# Binding a helical face of a hemerythrin domain

The binder covers a largely helical surface on a hemerythrin HHE cation binding domain-containing protein from Burkholderiaceae. One end of this surface is rich in arginines, while the other offers methionines and other nonpolar side chains, bordered by more arginines.

Target sequence: MSLTTILKGEHQEIFRLLEACRDLGLTDAGRAKLKEAKALVMAHLAREDRSLYPQMQQHAVTKDLATSYASEMKGISQEVLTFFDSLERGKTGMDFARQMGAAIVHLRQRMTREEIRLYPAFDQHCA

The starting design is a 64-residue minibinder. Its first helix lies along the surface, and a loop and a second helix cover the nonpolar end.

Starting sequence: KKKKKKDDDEDEEELEDREDELEEEALYLTSKMFPGDEEVREWVREQLRKLRRRRRRRKKKRKR

A model of the two together, with the target as the first chain:
């Protein structure tokens, strides 16, 4: 199984877990799904840092793209992890709802850009 | 070269449209996670209105 196929599968599972929370809400079961999603996000980011970006940064054709995507991901990662921290600390209310919505939007939009731009470039030049 | 630039613009437009769809989906999810919260529901409605206005302006600009 190729690296980018693995990475796309992780995207799908992350969003499957987030969609499961829609029906469960912030019950014990819903929070368990969010913890599972957090763990998968962290493992996914580590796989990209360990296996994806270093290879793309070795090639002139993909180096700038990979550097830009890695830099942007740092901000999105911090936003998403801060959301999970707020959840674990029991935050609620309108500010938390906005934080959750923003984190989910930005993560999903970023992972879609990865599938449309970043991963095809890896497959073309690095695989 | 001119053909490549046009293809890049079309790809970017498709990505923008997909990003808008994802934003709409995430706003819907947020609303569902806080059922019965009127403040969240009103905020979501406002965000959706802004999103739809932005999408119309973008489509209009593309057709010039």
């Amino acid at each position: 199984m190729s690296l980018t196929t693995i990475l796309k599968g992780e995207h799908q599972e992350i969003f499957r877990l987030l969609e499961a929370c829609r029906d469960l809400g912030l019950t014990d079961a819903g929070r368990a799904k969010l913890k599972e999603a957090k763990a998968l996000v962290m493992a996914h980011l580590a796989r990209e840092d360990r296996s994806l970006y270093p290879q793309m940064q070795q090639h002139a054709v993909t180096k700038d793209l990979a550097t830009s995507y890695a830099s942007e991901m740092k901000g999105i990662s911090q936003e998403v992890l801060t959301f999970f921290d707020s959840l674990e600390r029991g935050k609620t209310g309108m500010d938390f709802a906005r934080q959750m919505g923003a984190a989910i939007v930005h993560l999903r939009q970023r992972m879609t850009r990865e599938e449309i731009r970043l991963y095809p470039a890896f497959d073309q030049h690095c695989a | 070269k001119k053909k490549k630039k046009k293809d890049d613009d079309e790809d970017e437009e498709e990505l923008e449209d997909r990003e808008d769809e994802l934003e709409e989906e995430a706003l819907y999810l947020t609303s569902k996670m806080f059922p019965g919260d009127e403040e969240v529901r009103e905020w979501v409605r406002e965000q959706l209105r802004k999103l739809r206005r932005r999408r119309r302006r973008r489509k209009k600009k593309r057709k010039r």

Every structure and outcome here comes from a model's prediction, and none from an experiment. Each variant is built on the best design so far, called the baseline, and is compared with it.

## The middle of the first helix

The first variant carries L29D, replacing a binder leucine that rests against target R22 and I104. Once this edit is made, the binder is predicted to grip more loosely than the baseline, and it cannot be placed reliably on the target. Aspartate probably puts charge where a nonpolar surface is needed, despite the nearby arginine.

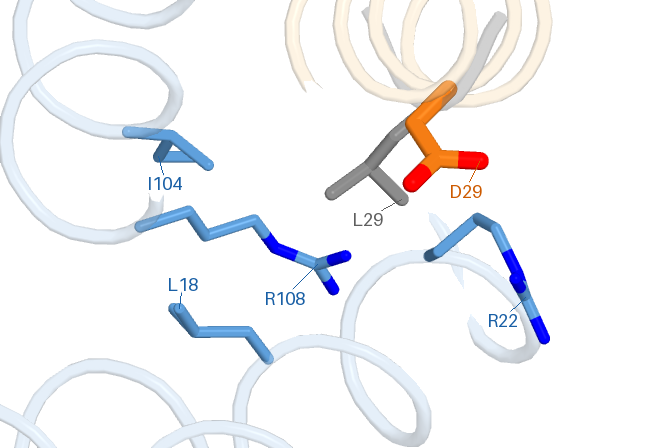
L29D beside target L18, R22, I104 and R108, with the old side chain gray, the new one orange and target residues blue. In every panel, a dashed line is a polar contact in that particular model; some don't hold up in repeat predictions, and the text doesn't count them.

E23M replaces a binder glutamate that touches target V105. Predicted affinity falls sharply, and no dependable bound arrangement emerges. The contact with valine does not explain this, since methionine would seem a reasonable partner for it.

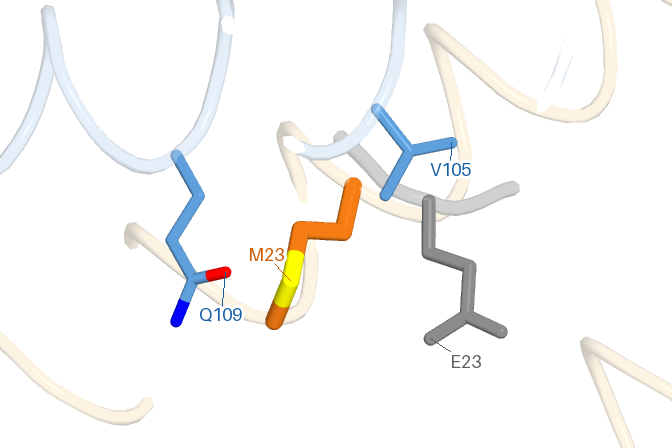
E23M with target V105 and Q109.

L22D changes a binder leucine lying against target R108, Q109 and T112. For predicted binding, the edit is highly beneficial, and it enters the baseline. The aspartate still touches R108 and Q109, but now forms a salt bridge with R108 and a hydrogen bond with T112. Elsewhere, binder R18 gains contact with target T112 and I116, while binder T30 leaves target M100. The likely lesson is that a short carboxylate can engage polar groups that leucine merely covers. The same substitution thus has opposite effects at binder positions 22 and 29.

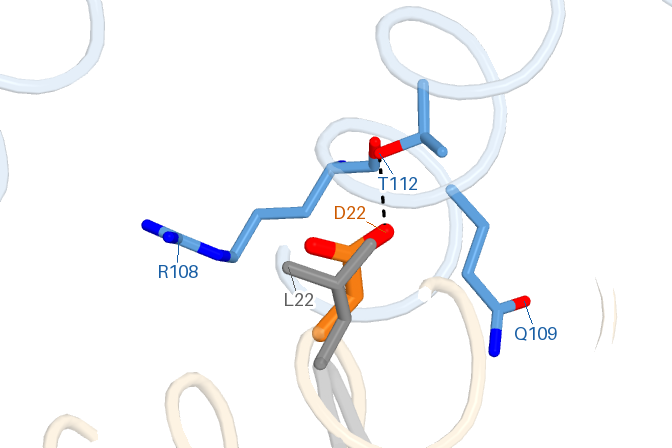
L22D with target R108, Q109 and T112.

## The arginine-rich end and the binder's N-terminus

The next variant combines E12S, E19V, K32N and E39L. In the baseline, binder E12 forms a salt bridge with target R117, and binder E19 forms one with R113 while making a backbone hydrogen bond to Q109. Binder K32 and E39 touch target R22 and M94, respectively. With these edits, the modelled grip is far looser. Both salt bridges and the hydrogen bond disappear, and S12 and L39 only graze their partners. V19 still meets Q109 and R113, and N32 still meets R22. The accumulated losses may explain the decline, but no single edit can be blamed.

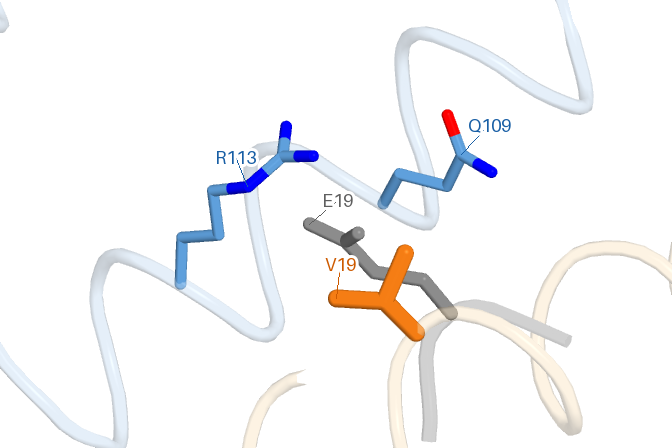
E19V with target Q109 and R113.

L15F enlarges a binder leucine that leans on target R113. Computed affinity drops steeply. The phenylalanine reaches both R113 and I116, while binder R18 loses its contact with I116. The ring may be crowding out a useful neighbor.

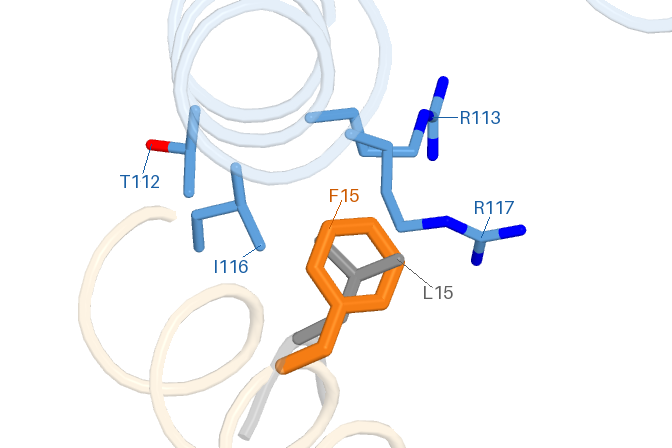
L15F with target T112, R113, I116 and R117.

K5E reverses the charge of a binder lysine that has no lasting contact with the target. The edit is neutral for predicted binding and is not kept. The glutamate finds no steady partner either, which probably explains the indifference.

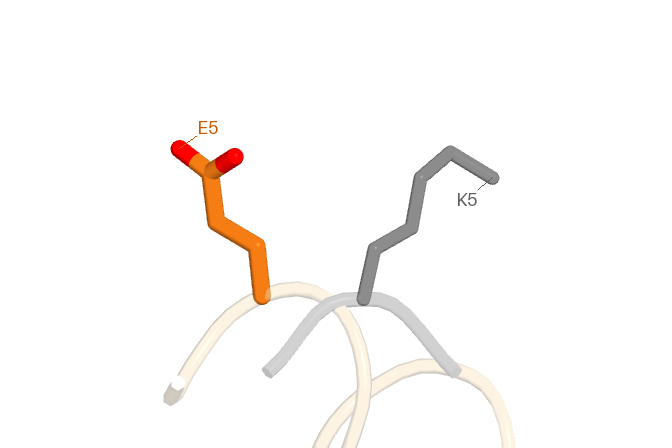
K5E, with no target residue near enough to draw.

E19L replaces the binder glutamate that contacts target Q109 and pairs with R113. Once it is made, the binder is expected to hold more tightly, and E19L joins L22D in the baseline. Leucine gives up the salt bridge but preserves the backbone hydrogen bond to Q109, and it lies against Q109, R113 and now T112. Binder L15 also reaches target R117. An exposed salt bridge competes with water, so broader packing may be worth more here. The earlier valine lacks both the hydrogen bond and the T112 contact, though its companion edits prevent a clean comparison.

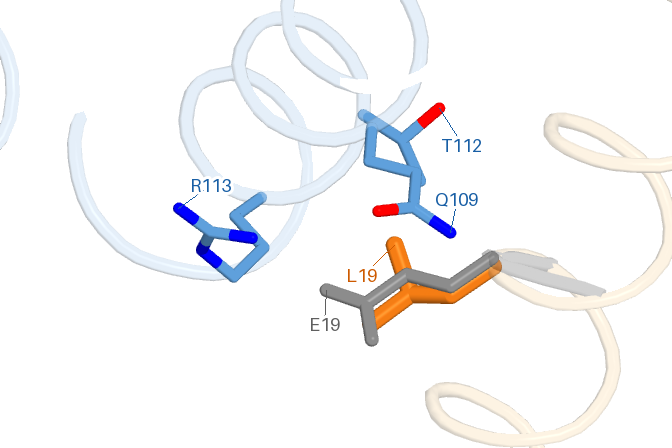
E19L with target Q109, T112 and R113.

## The central surface and its flanks

E25R, A26Y, T30R and V40I come together. Binder E25 touches target R108, A26 meets I104 and V105, T30 faces G101, and V40 rests on M94 and A97. Predicted affinity worsens greatly, and the binder has no trustworthy placement. Repulsion from R108 and too much bulk at positions 26 and 30 are plausible causes that this variant cannot separate.

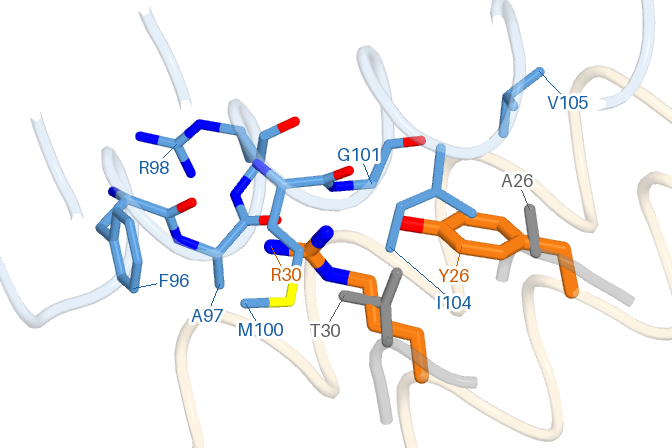
A26Y and T30R, laid onto the earlier design's pose, with target A97, M100, G101, I104 and V105.

Another variant carries E12D, L29M, K32Q and W43K. Binder E12 pairs with target R117, L29 touches L18, R22 and I104, K32 touches R22, and W43 covers M94 and R98. The set is detrimental to modelled binding. D12, M29 and Q32 retain their partners, and M29 adds target E19. K43 still touches M94 but brings a positive charge close to R98. That repulsion is a reasonable suspect, although it is not isolated.

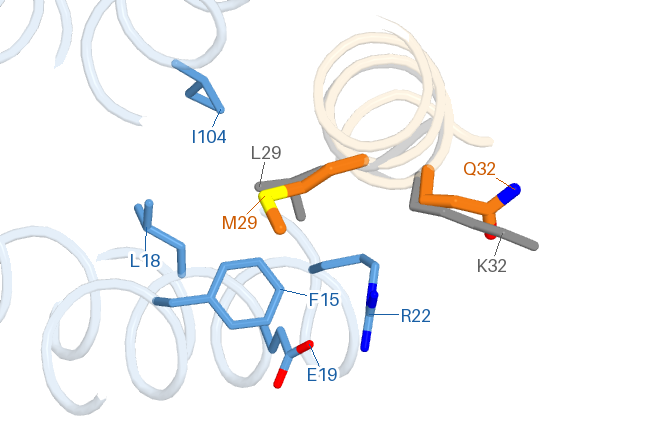
L29M and K32Q with target F15, L18, E19, R22 and I104.

Next come K4D, L15Q, T30V and K32A. Binder K4 has no stable partner, L15 touches target R113, I116 and R117, T30 faces G101, and K32 meets R22. With these edits, the predicted grip is about as tight as before, and the baseline stands. D4 stays free, Q15 keeps only I116, V30 shifts to A97 and M100, and A32 still touches R22. The bridge from binder E12 to R117 is also lost. Either these peripheral contacts matter little, or gains and losses cancel.

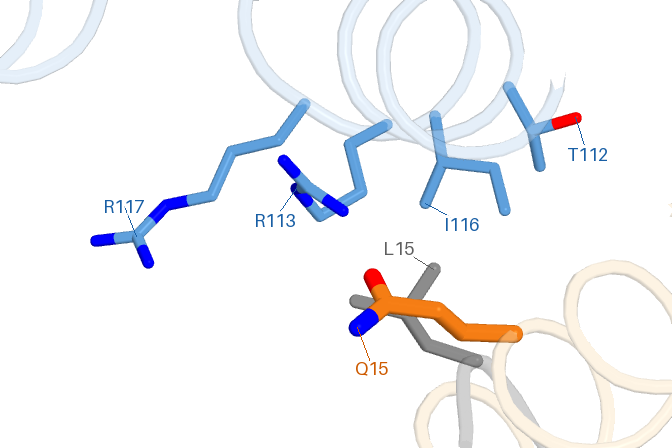
L15Q with target T112, R113, I116 and R117.

D22H, E23Y, T30Y and E39Y each introduce a ring. Binder D22 touches target R108 and Q109 and hydrogen-bonds to T112, while E23, T30 and E39 meet target V105, G101 and M94, respectively. Expected affinity is much lower, and the bound geometry is too uncertain to interpret. Losing D22 and E23 could contribute, given the single edits at those positions, and so could the added bulk.

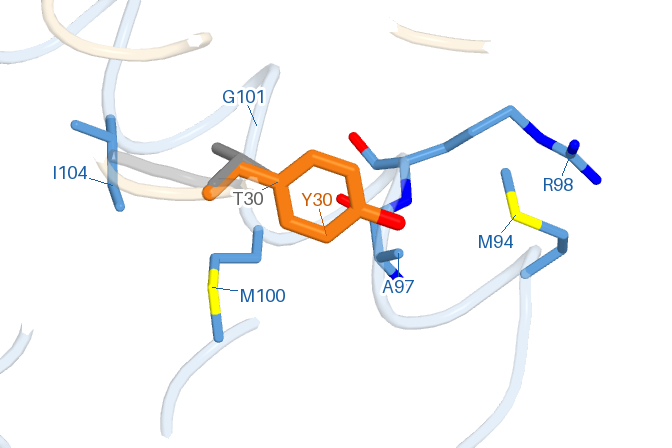
T30Y, laid onto the earlier design's pose, with target A97, R98, M100, G101 and I104.

## Around the target's methionines

W43I replaces the binder tryptophan covering target M94 and R98. The edit is strongly detrimental to predicted binding. Isoleucine touches the same residues, but binder V40 loses M94, and binder M33 shifts from target G25 and L26 toward L18 and I104. The broad indole ring probably seats this end of the binder in a way that a smaller side chain cannot.

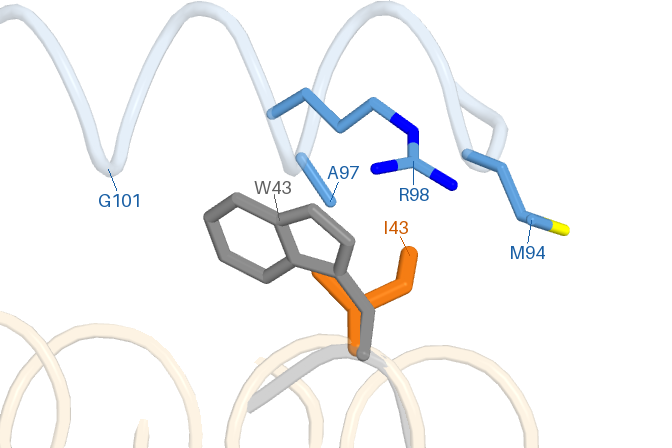
W43I with target M94, A97, R98 and G101.

E25A, L29F, T30V and F34M are made together. Binder E25 touches target R108, L29 meets L18, R22 and I104, T30 faces G101, and the loop's F34 lies against L26, F96, A97 and M100. With these edits, the binder is predicted to grip more tightly, and all four enter the baseline.

A25 keeps R108, F29 adds target E19 and M100 to the leucine's partners, and V30 meets M100. M34 trades L26 for the target loop residues T92 and G93. Binder M33 also moves, leaving target C21 and G25 for R22 and L87. Fuller nonpolar packing around M100 may outweigh a new closeness between the positive charges of binder K32 and target R22, but the credit belongs to the group.

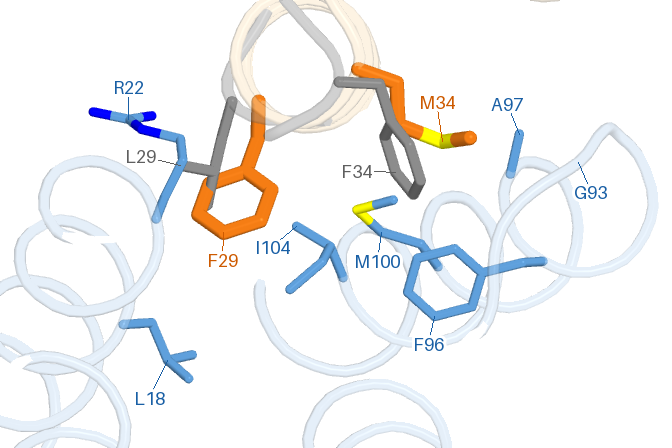
F34M and L29F with target L18, R22, G93, F96, A97, M100 and I104.

## The early turns of the first helix

E14L replaces a binder glutamate with no persistent target contact. Predicted affinity is maintained, and the baseline is unchanged. The leucine also lacks a steady partner, so its nonpolar surface probably goes unused. Binder R18 loses target T112 at no evident cost.

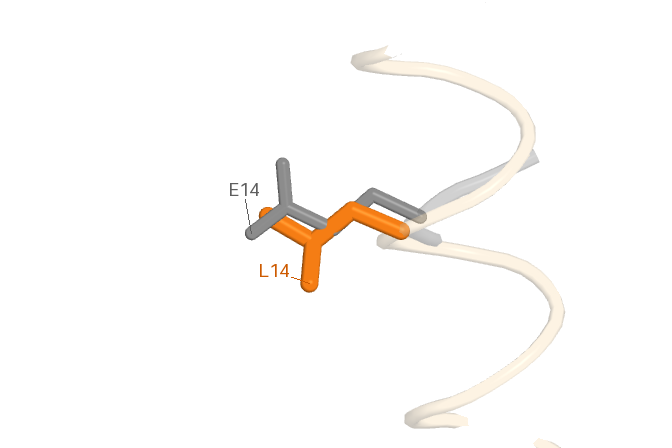
E14L, with no target residue close enough to show.

L15Q, now made alone, changes a binder leucine that touches only target I116 in this baseline. It is neutral for computed binding and is not carried forward. Glutamine preserves the contact, suggesting that size or shape matters more here than polarity.

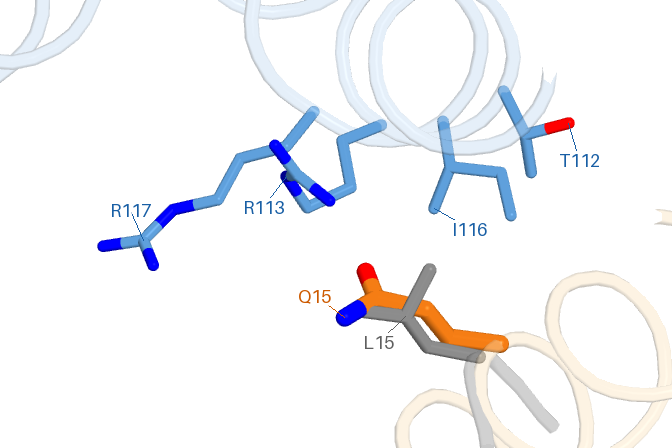
L15Q beside target T112, R113, I116 and R117.

K3L changes a binder lysine without a regular partner on the target. Once it is made, the modelled grip stays about the same, so the baseline is retained. Leucine makes no lasting contact either, presumably because this position lies outside the interface.

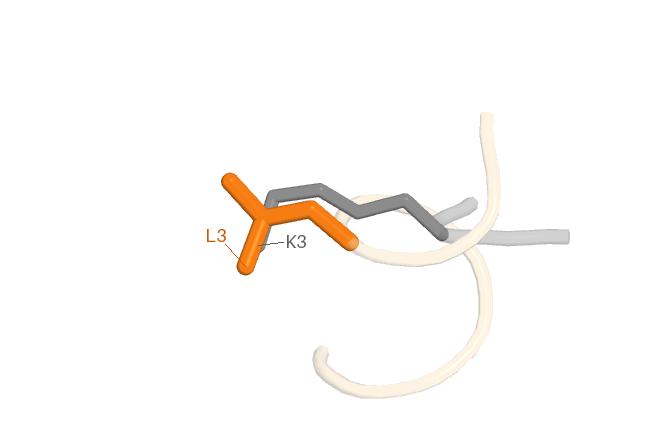
K3L, with no target residue within drawing range.

## The whole interface

The best design carries E19L, L22D, E25A, L29F, T30V and F34M. It is predicted to bind far better than the starting design, and its interface is modelled with confidence.

Final sequence: KKKKKKDDDEDEEELEDRLDEDEEAALYFVSKMMPGDEEVREWVREQLRKLRRRRRRRKKKRKR

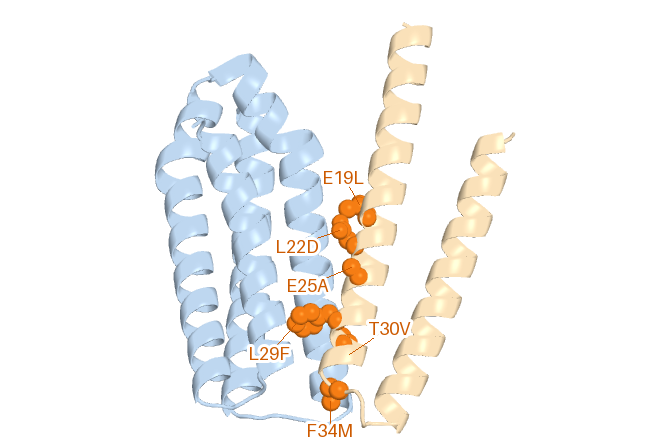
The final complex, with the target pale blue, the binder pale orange and side chains that differ from the start as orange spheres.

At the arginine-rich end, the predictions favor aspartate at binder position 22, engaging target R108 and T112, and leucine at 19, against target Q109 and T112. Single edits support both choices. Position 15 accepts leucine or glutamine but disfavors phenylalanine, while the edits at 3, 5 and 14 make little difference.

Toward the nonpolar end, the predictions favor keeping binder E23 beside target V105 and the large ring of binder W43 over target M94 and R98. They also favor binder A25, F29, V30 and M34 as a set, with the last three gathered around target M100. They argue against aspartate at position 29 and, less certainly, against bulky residues at 26 and 30 or positive charge at 25 and 43, which face target arginines.